The target was the copper amine oxidase-like N-terminal domain-containing protein of Sporotomaculum syntrophicum.

Target sequence: MLFSNIRVVVDGALLLDTDEPFLLNGRVYVPLRTVAEALDKEVAWQDNLVLIGSGKQGLLLPYLAPPSVHGVNWRVGESQVNGTVYEQGFHVVGMKGWKEADMTFNVGQKYIKEISGSIALDDGNKENVQPVKVKIMLDKEIIWQGTLKSGQKPIPITIKPAVKSRQIIVQMDNLAETRIDFIGFKAKY

Starting nanobody, numbered sequentially: EVQLVESGGGTVQPGGSLRLSCEVSGTLRNVNRYGWDRQAPGKQRELVATIKLDGKPGYADSVKGRFAISRDKDKNTVYLEMNNLKPEDTAVYYCDVARANYVRGQQYYSWGQGTQVTVSS

Co-folded model of the target and the binder:
Amino acid sequence: MLFSNIRVVVDGALLLDTDEPFLLNGRVYVPLRTVAEALDKEVAWQDNLVLIGSGKQGLLLPYLAPPSVHGVNWRVGESQVNGTVYEQGFHVVGMKGWKEADMTFNVGQKYIKEISGSIALDDGNKENVQPVKVKIMLDKEIIWQGTLKSGQKPIPITIKPAVKSRQIIVQMDNLAETRIDFIGFKAKY
Amino acid sequence: EVQLVESGGGTVQPGGSLRLSCEVSGTLRNVNRYGWDRQAPGKQRELVATIKLDGKPGYADSVKGRFAISRDKDKNTVYLEMNNLKPEDTAVYYCDVARANYVRGQQYYSWGQGTQVTVSS
Repeated sequence: MLFSNIRVVVDGALLLDTDEPFLLNGRVYVPLRTVAEALDKEVAWQDNLVLIGSGKQGLLLPYLAPPSVHGVNWRVGESQVNGTVYEQGFHVVGMKGWKEADMTFNVGQKYIKEISGSIALDDGNKENVQPVKVKIMLDKEIIWQGTLKSGQKPIPITIKPAVKSRQIIVQMDNLAETRIDFIGFKAKY
Repeated sequence: EVQLVESGGGTVQPGGSLRLSCEVSGTLRNVNRYGWDRQAPGKQRELVATIKLDGKPGYADSVKGRFAISRDKDKNTVYLEMNNLKPEDTAVYYCDVARANYVRGQQYYSWGQGTQVTVSS
């Protein structure tokens, strides 16, 4: 670490009362919390994640716990539904030859206050995809289920679990190679 | 990195059985699940069986009831028991591992060199 009287300026104001920035391998390292707070963003630490911004908004499910899957691929990213782009969420795409597909988030014995977001078929699907049946479970309890059809608006989902859960499970039938978007799908805890 | 070495392939008659093995070594962080894929000449690669870290298996429709995936955690080895084999099961079989990248929010795969399974009379 090399200390060279490095100073931080945030939106034109000199940052005071912070740990001194340093150089390491040609890179500048700065105190994260102080800089983020000067930008009016909260900083939190959870499960080896540094969270910048409102912690009250929750974590996208794959960031809470990476899912184990059968019969699907998944990715965090934006989606498009009926021409509207949604910048945050994750999606799944079914694999050919798998009638049953699932996605399991192993959250341990966490008390989850809320799971919320919306679910939809992505605009990138073919026009006449078959309806897809979806169940969302906490452990063995079904907490939401529905059928997704082409052209539907995103379906809002809000779940407030009463007890601690070990797993959040998404079961999907008749998925084929269809893409499902989990728009802004987050857990607060 | 992860290394995957398949073995146990061969030629059998229709109705026969084979057991494939996959020895897994190297860095095993963020493993999502293990699996077996296959690719027949002129066909696209297809996923045929998966096993989660807790031992729960999953199967493609075409092999359900005939194939059984299992894992020996102590030997770090994944098995595929194939029974009642049919000519359409002829393919190169690949062991795979799926891992999560938390920073990029996506799943990525590694797989081995494959082992040939031939079902013919």

All structures and binding effects were computed rather than measured.

The first mutant carried Gln106→Glu in CDR3, where the glutamine lay against target Arg75 and hydrogen-bonded to it. In the predictions it behaved as an improved binder and became the current lead. Glutamate formed a salt bridge with Arg75, and binder Gln107 gained a backbone hydrogen bond with target Trp74. Adding a complementary charge with little change in shape probably explained the gain.

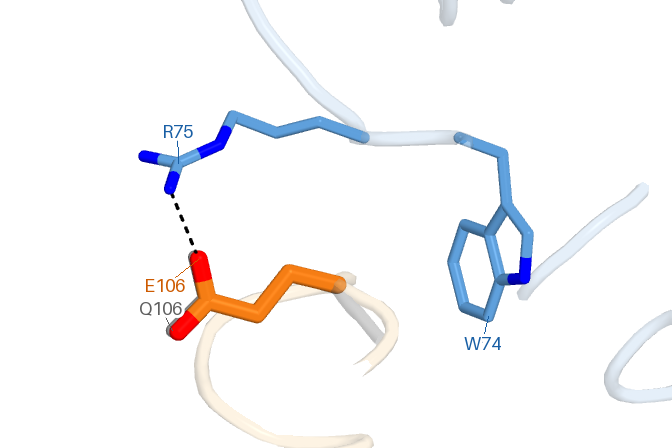
Gln106→Glu near target Trp74 and Arg75, with the old side chain gray, the new one orange and target residues blue. Only one of the repeated predictions is pictured each time, with dashes for its possible hydrogen bonds; the description keeps to bonds found in a majority of the models.

Tyr102→Val replaced a CDR3 ring that rested on target Leu49 and Pro66. Judged against the current lead, it conferred better predicted binding and was retained. Valine kept Leu49 and exchanged Pro66 for target Asp47, suggesting that a compact hydrophobic group fitted here more comfortably.

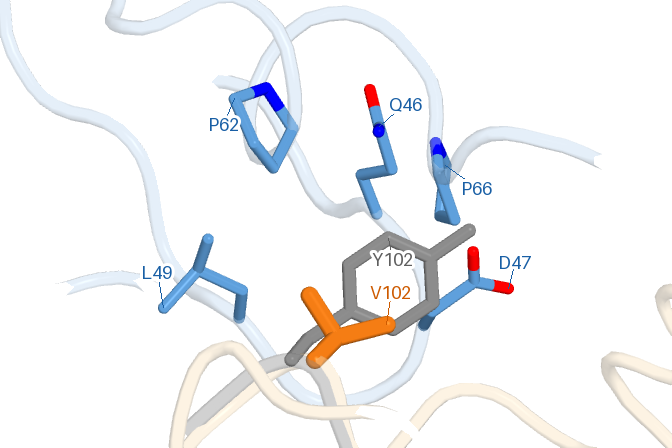
Tyr102→Val with target Asp47, Leu49 and Pro66.

The next mutant combined Tyr59→Phe in CDR2 with Val102→Lys and Gln107→Tyr in CDR3. Tyr59 grazed target Trp98, Val102 touched target Asp47 and Leu49, and Gln107 lay against target Trp74 with a hydrogen bond. The effect on modelled binding was a large reduction. Phe59 still grazed Trp98, Lys102 shifted to target Pro66, and Tyr107 reached the backbone of target Pro67 and Val69. Binder Thr50 and Lys56 lost contacts with target Trp98 and His70, respectively. The interface may have been displaced, though no single mutation could be blamed.

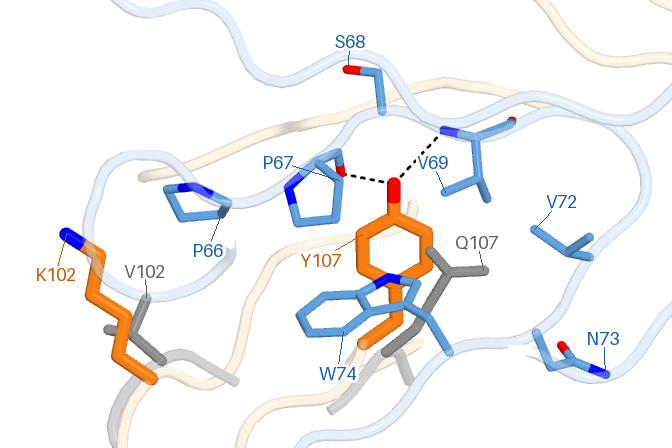
Gln107→Tyr and Val102→Lys with target Pro66, Pro67, Val69 and Trp74.

Thr50→Val, Pro57→Leu and Tyr59→Leu were made together in CDR2. Thr50 hydrogen-bonded to target His70 and touched target Trp98, while Pro57 brushed His70 and Tyr59 brushed Trp98. The computed comparison favored the current lead by a wide margin. The mutant could not be placed reliably on the target. Losing either the threonine hydroxyl or the proline's restraint on the loop could have contributed.

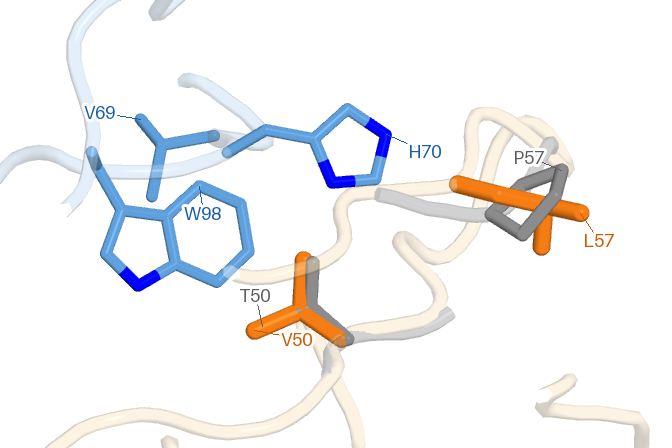
Thr50→Val and Pro57→Leu laid onto the earlier pose, near target Val69, His70 and Trp98.

Another mutant joined Lys56→Arg and Gly58→Arg in CDR2 to Tyr109→Ile in CDR3. The Lys56 backbone bonded to target His70, Gly58 lightly touched target His70 and Trp98, and Tyr109 lay against target Asn73 with a hydrogen bond. With these mutations in place, the nanobody was predicted to bind far worse. No dependable complex emerged. Crowding in CDR2 and removal of the tyrosine's hydrogen-bonding group were both plausible causes.

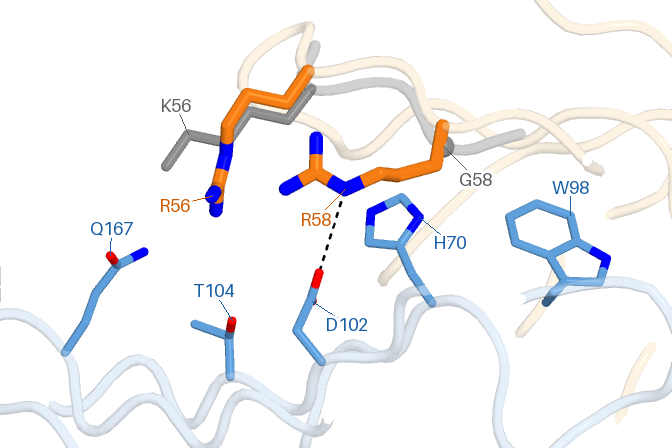
Gly58→Arg and Lys56→Arg near target His70, Trp98 and Asp102.

Tyr59→Lys alone altered the CDR2 residue that skimmed target Trp98. Introducing it was expected to leave binding essentially intact, and the current lead was kept. Lysine made similarly faint contact, while binder Asp61 gained a hydrogen bond to the backbone of target Lys99. An aromatic ring therefore seemed unnecessary at this position.

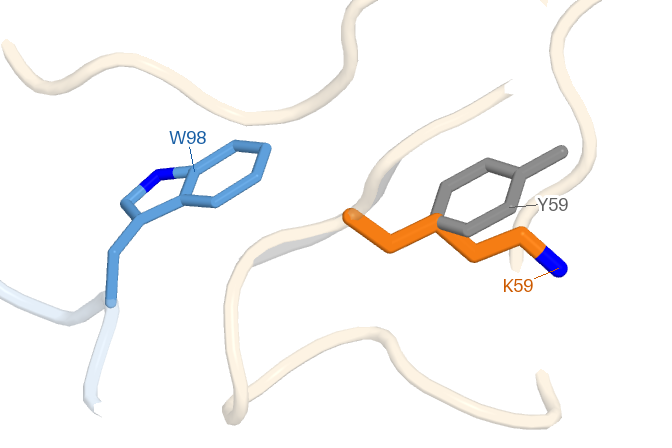
Tyr59→Lys beside target Trp98.

Gly58→Glu added a side chain where CDR2 passed close to target His70 and Trp98. The mutant behaved as a severely compromised binder in the model and was discarded. Its binding geometry remained uncertain. The site may have lacked room for a side chain or required a backbone conformation peculiar to glycine, either of which would also fit the earlier arginine result.

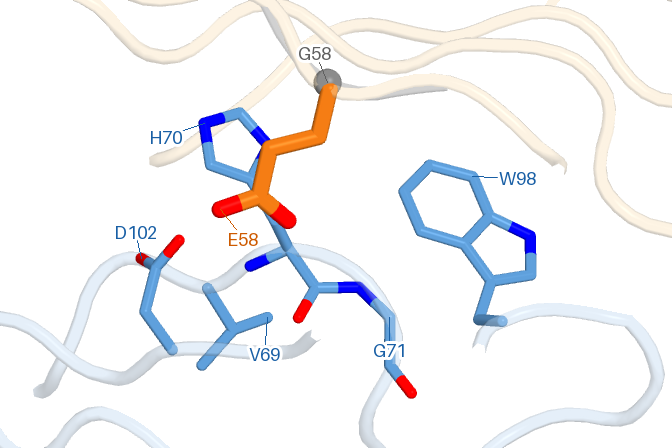
Gly58→Glu laid onto the earlier pose, near target His70, Trp98 and Asp102.

Arg33→Gln in CDR1 was paired with Gly58→Phe. Arg33 made only glancing contact with target Val69 and Met95, as Gly58 did with target His70 and Trp98. Relative to the current lead, the pair conferred greatly diminished predicted binding. Again no trustworthy arrangement was found. The part played by Arg33 was unresolved, but basic, acidic and aromatic replacements of Gly58 had now all accompanied large losses, pointing to size or conformation more than charge.

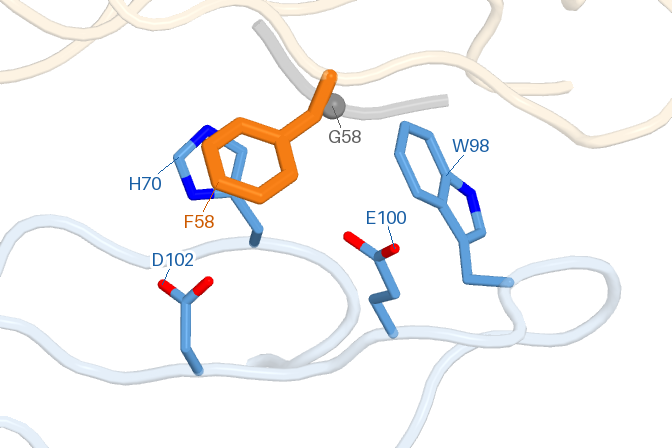
Gly58→Phe near target His70, Trp98, Glu100 and Asp102.

Tyr59→Thr was combined with Gly105→Tyr in CDR3. Tyr59 bordered target Trp98, and Gly105 paired backbone to backbone with target Val76. The computed effect on binding was a reduction, so neither was kept. Thr59 remained peripheral. Tyr105 preserved the backbone bond and spread over target Pro62, Tyr63, Trp74 and Val76, but binder Lys56 lost its bond to target His70. The added surface apparently did not offset disturbance in CDR2.

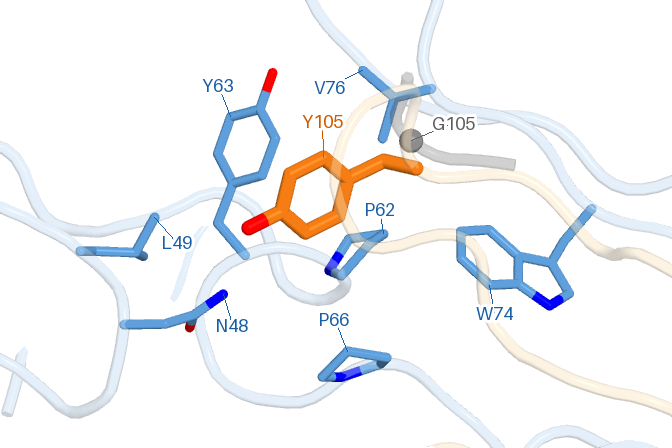
Gly105→Tyr with target Pro62, Tyr63, Trp74 and Val76.

Asn32→His in CDR1 was introduced with Asn101→Asp and Val103→Leu in CDR3. Asn32 touched target Ser68 and bonded to the backbone of target Pro67, Asn101 had no persistent partner, and Val103 touched target Asn48. In predicted binding, the advantage went to the mutant, which became the current lead. His32 lay against Ser68 and bonded to it through its own backbone, and binder Lys52 gained a bond to the Ser68 backbone. Neither Asp101 nor Leu103 engaged the target steadily. A better fit around Ser68 was possible, but the individual contributions could not be separated.

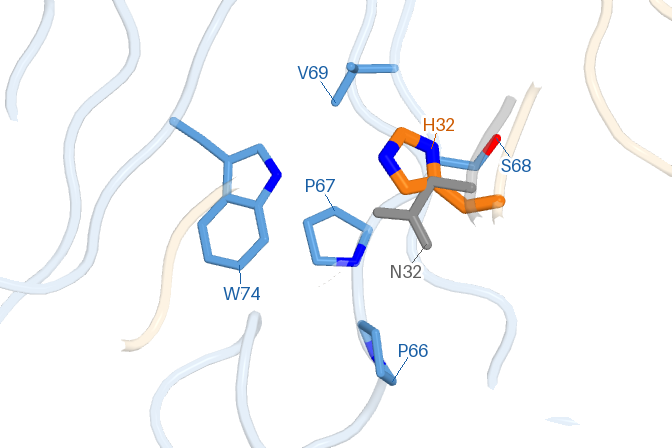
Asn32→His with target Pro67, Ser68 and Val69.

Ile51→Val and Lys56→Ser shortened side chains in CDR2. Ile51 scarcely reached target His70, to which Lys56 bonded through its backbone. With both in place, the nanobody was modelled as binding better, and they were carried forward. Val51 remained marginal, whereas Ser56 kept the backbone bond and added a side-chain bond to His70. A short polar group probably suited the imidazole, although serine was not tested alone.

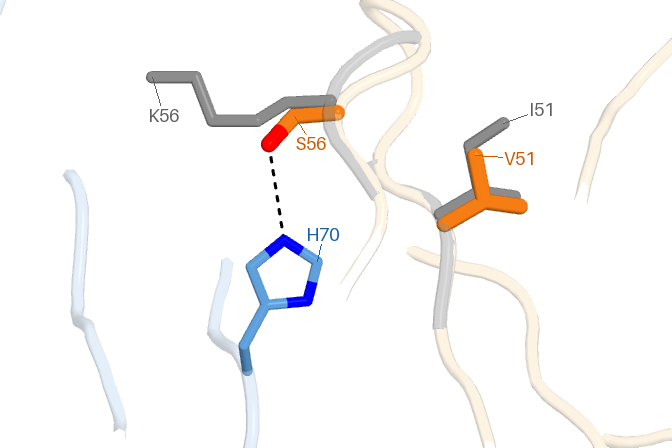
Lys56→Ser and Ile51→Val beside target His70.

Lys52→Asn changed a CDR2 residue that extended across target Ser68, Val69 and His70, formed a salt bridge with target Asp102 and hydrogen-bonded to target Thr104. Introducing it was predicted to lower binding, and lysine was retained. Asparagine still touched Ser68 and His70 but lost the other partners, and new contacts with target Pro66 and Pro67 elsewhere did not compensate. Both the reach and the charge of lysine probably mattered.

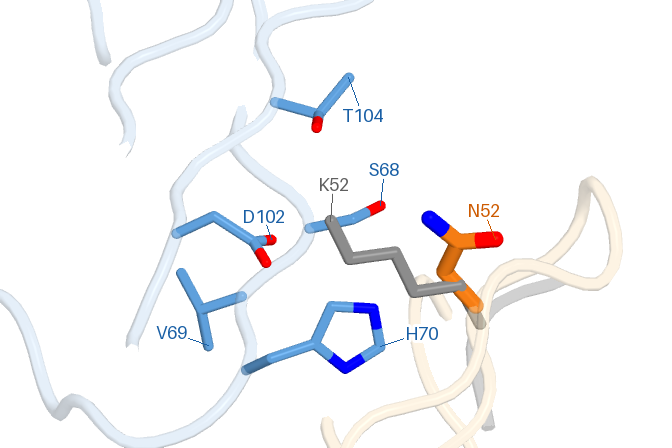
Lys52→Asn with target Ser68, Val69, His70, Asp102 and Thr104.

Gly105→Phe placed a ring on the CDR3 residue whose backbone paired with target Val76. This mutant behaved computationally as a binder about equivalent to the current lead and was not adopted. The backbone bond survived, and the ring met target Leu49, Pro62, Tyr63 and Val76, while binder Val102 moved from Leu49 to target Asn48. Bulk was evidently tolerated, but the ring may partly have replaced existing contact.

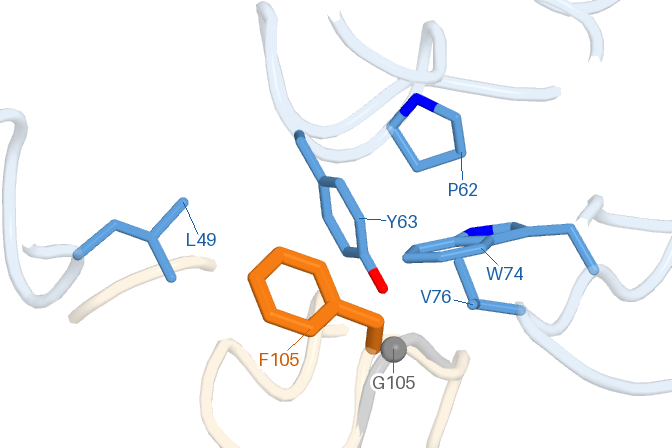
Gly105→Phe with target Leu49, Pro62, Tyr63 and Val76.

Ala100→Lys, Gly105→Asn and Tyr109→His were combined in CDR3, where the original residues engaged target Trp74, Val76 and Asn73, respectively. Against the current lead, they conferred much weaker modelled binding and were dropped. Lys100 reached target Pro66 and the Pro62 backbone, and Asn105 touched target Tyr63 while keeping the Val76 bond. His109 still bonded to Asn73 but no longer lay against it, and binder Val102 lost target Leu49. Polar groups on this largely hydrophobic patch may have been costly, though the contacts did not clearly explain so large a loss.

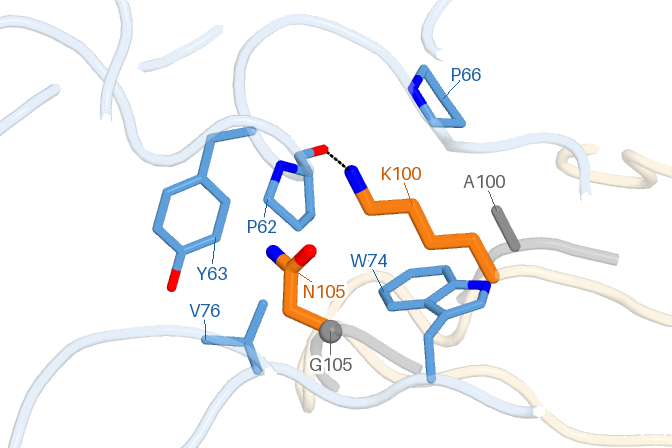
Gly105→Asn and Ala100→Lys with target Pro62, Tyr63, Pro66, Trp74 and Val76.

Ser56→Asp altered the CDR2 residue that held target His70 through both backbone and side chain. Its effect on predicted binding was roughly neutral, and serine stayed. Aspartate preserved both interactions but brought negative charge near target Asp102, which may have cancelled any benefit.

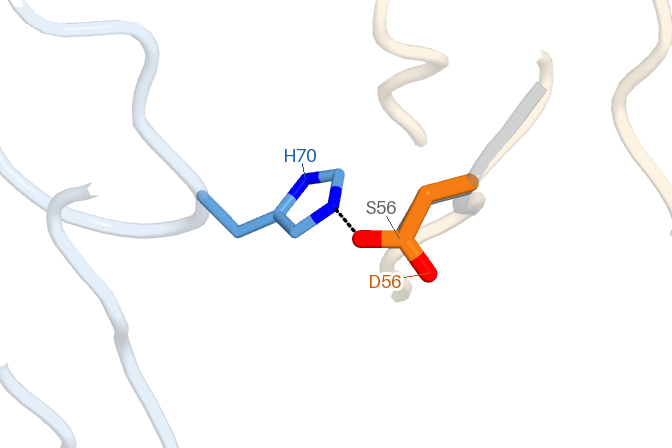
Ser56→Asp beside target His70.

The best design overall carried Asn32→His, Ile51→Val, Lys56→Ser, Asn101→Asp, Tyr102→Val, Val103→Leu and Gln106→Glu. It was predicted to bind far better than the starting nanobody, with a confidently modelled interface.

Final sequence: EVQLVESGGGTVQPGGSLRLSCEVSGTLRNVHRYGWDRQAPGKQRELVATVKLDGSPGYADSVKGRFAISRDKDKNTVYLEMNNLKPEDTAVYYCDVARADVLRGEQYYSWGQGTQVTVSS

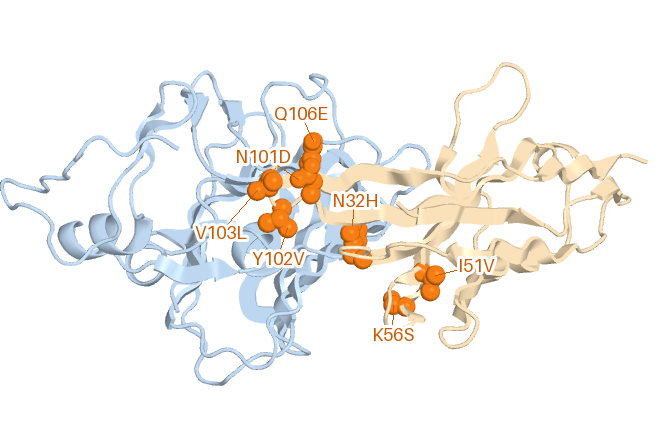
The final complex, with the target pale blue, the binder pale orange and side chains differing from the start shown as orange spheres.

For this target, the predictions favored complementary charges, with binder Glu106 facing target Arg75 and the long, basic binder Lys52 reaching target Asp102. They favored short hydrogen-bonding residues at binder positions 50 and 56 around target His70, and a compact hydrophobic residue at binder 102 against target Leu49. Every improved design also kept binder Ala100, Gln107 and Tyr109 along target Asn73 and Trp74, and the backbone of binder 105 paired with target Val76. Binder His32 met target Ser68, while framework Leu47, Ala60, Asp61 and Lys64, none of them varied, held the target loop from Met95 to Glu100.

The predictions argued most strongly against adding a side chain at binder Gly58, and also against replacing Lys52 with a short neutral residue. Combinations placing lysine at binder 100 or 102 fared poorly, although the lysines were never isolated. Aromatic bulk at binder 105 enlarged the contact surface without improving predicted binding.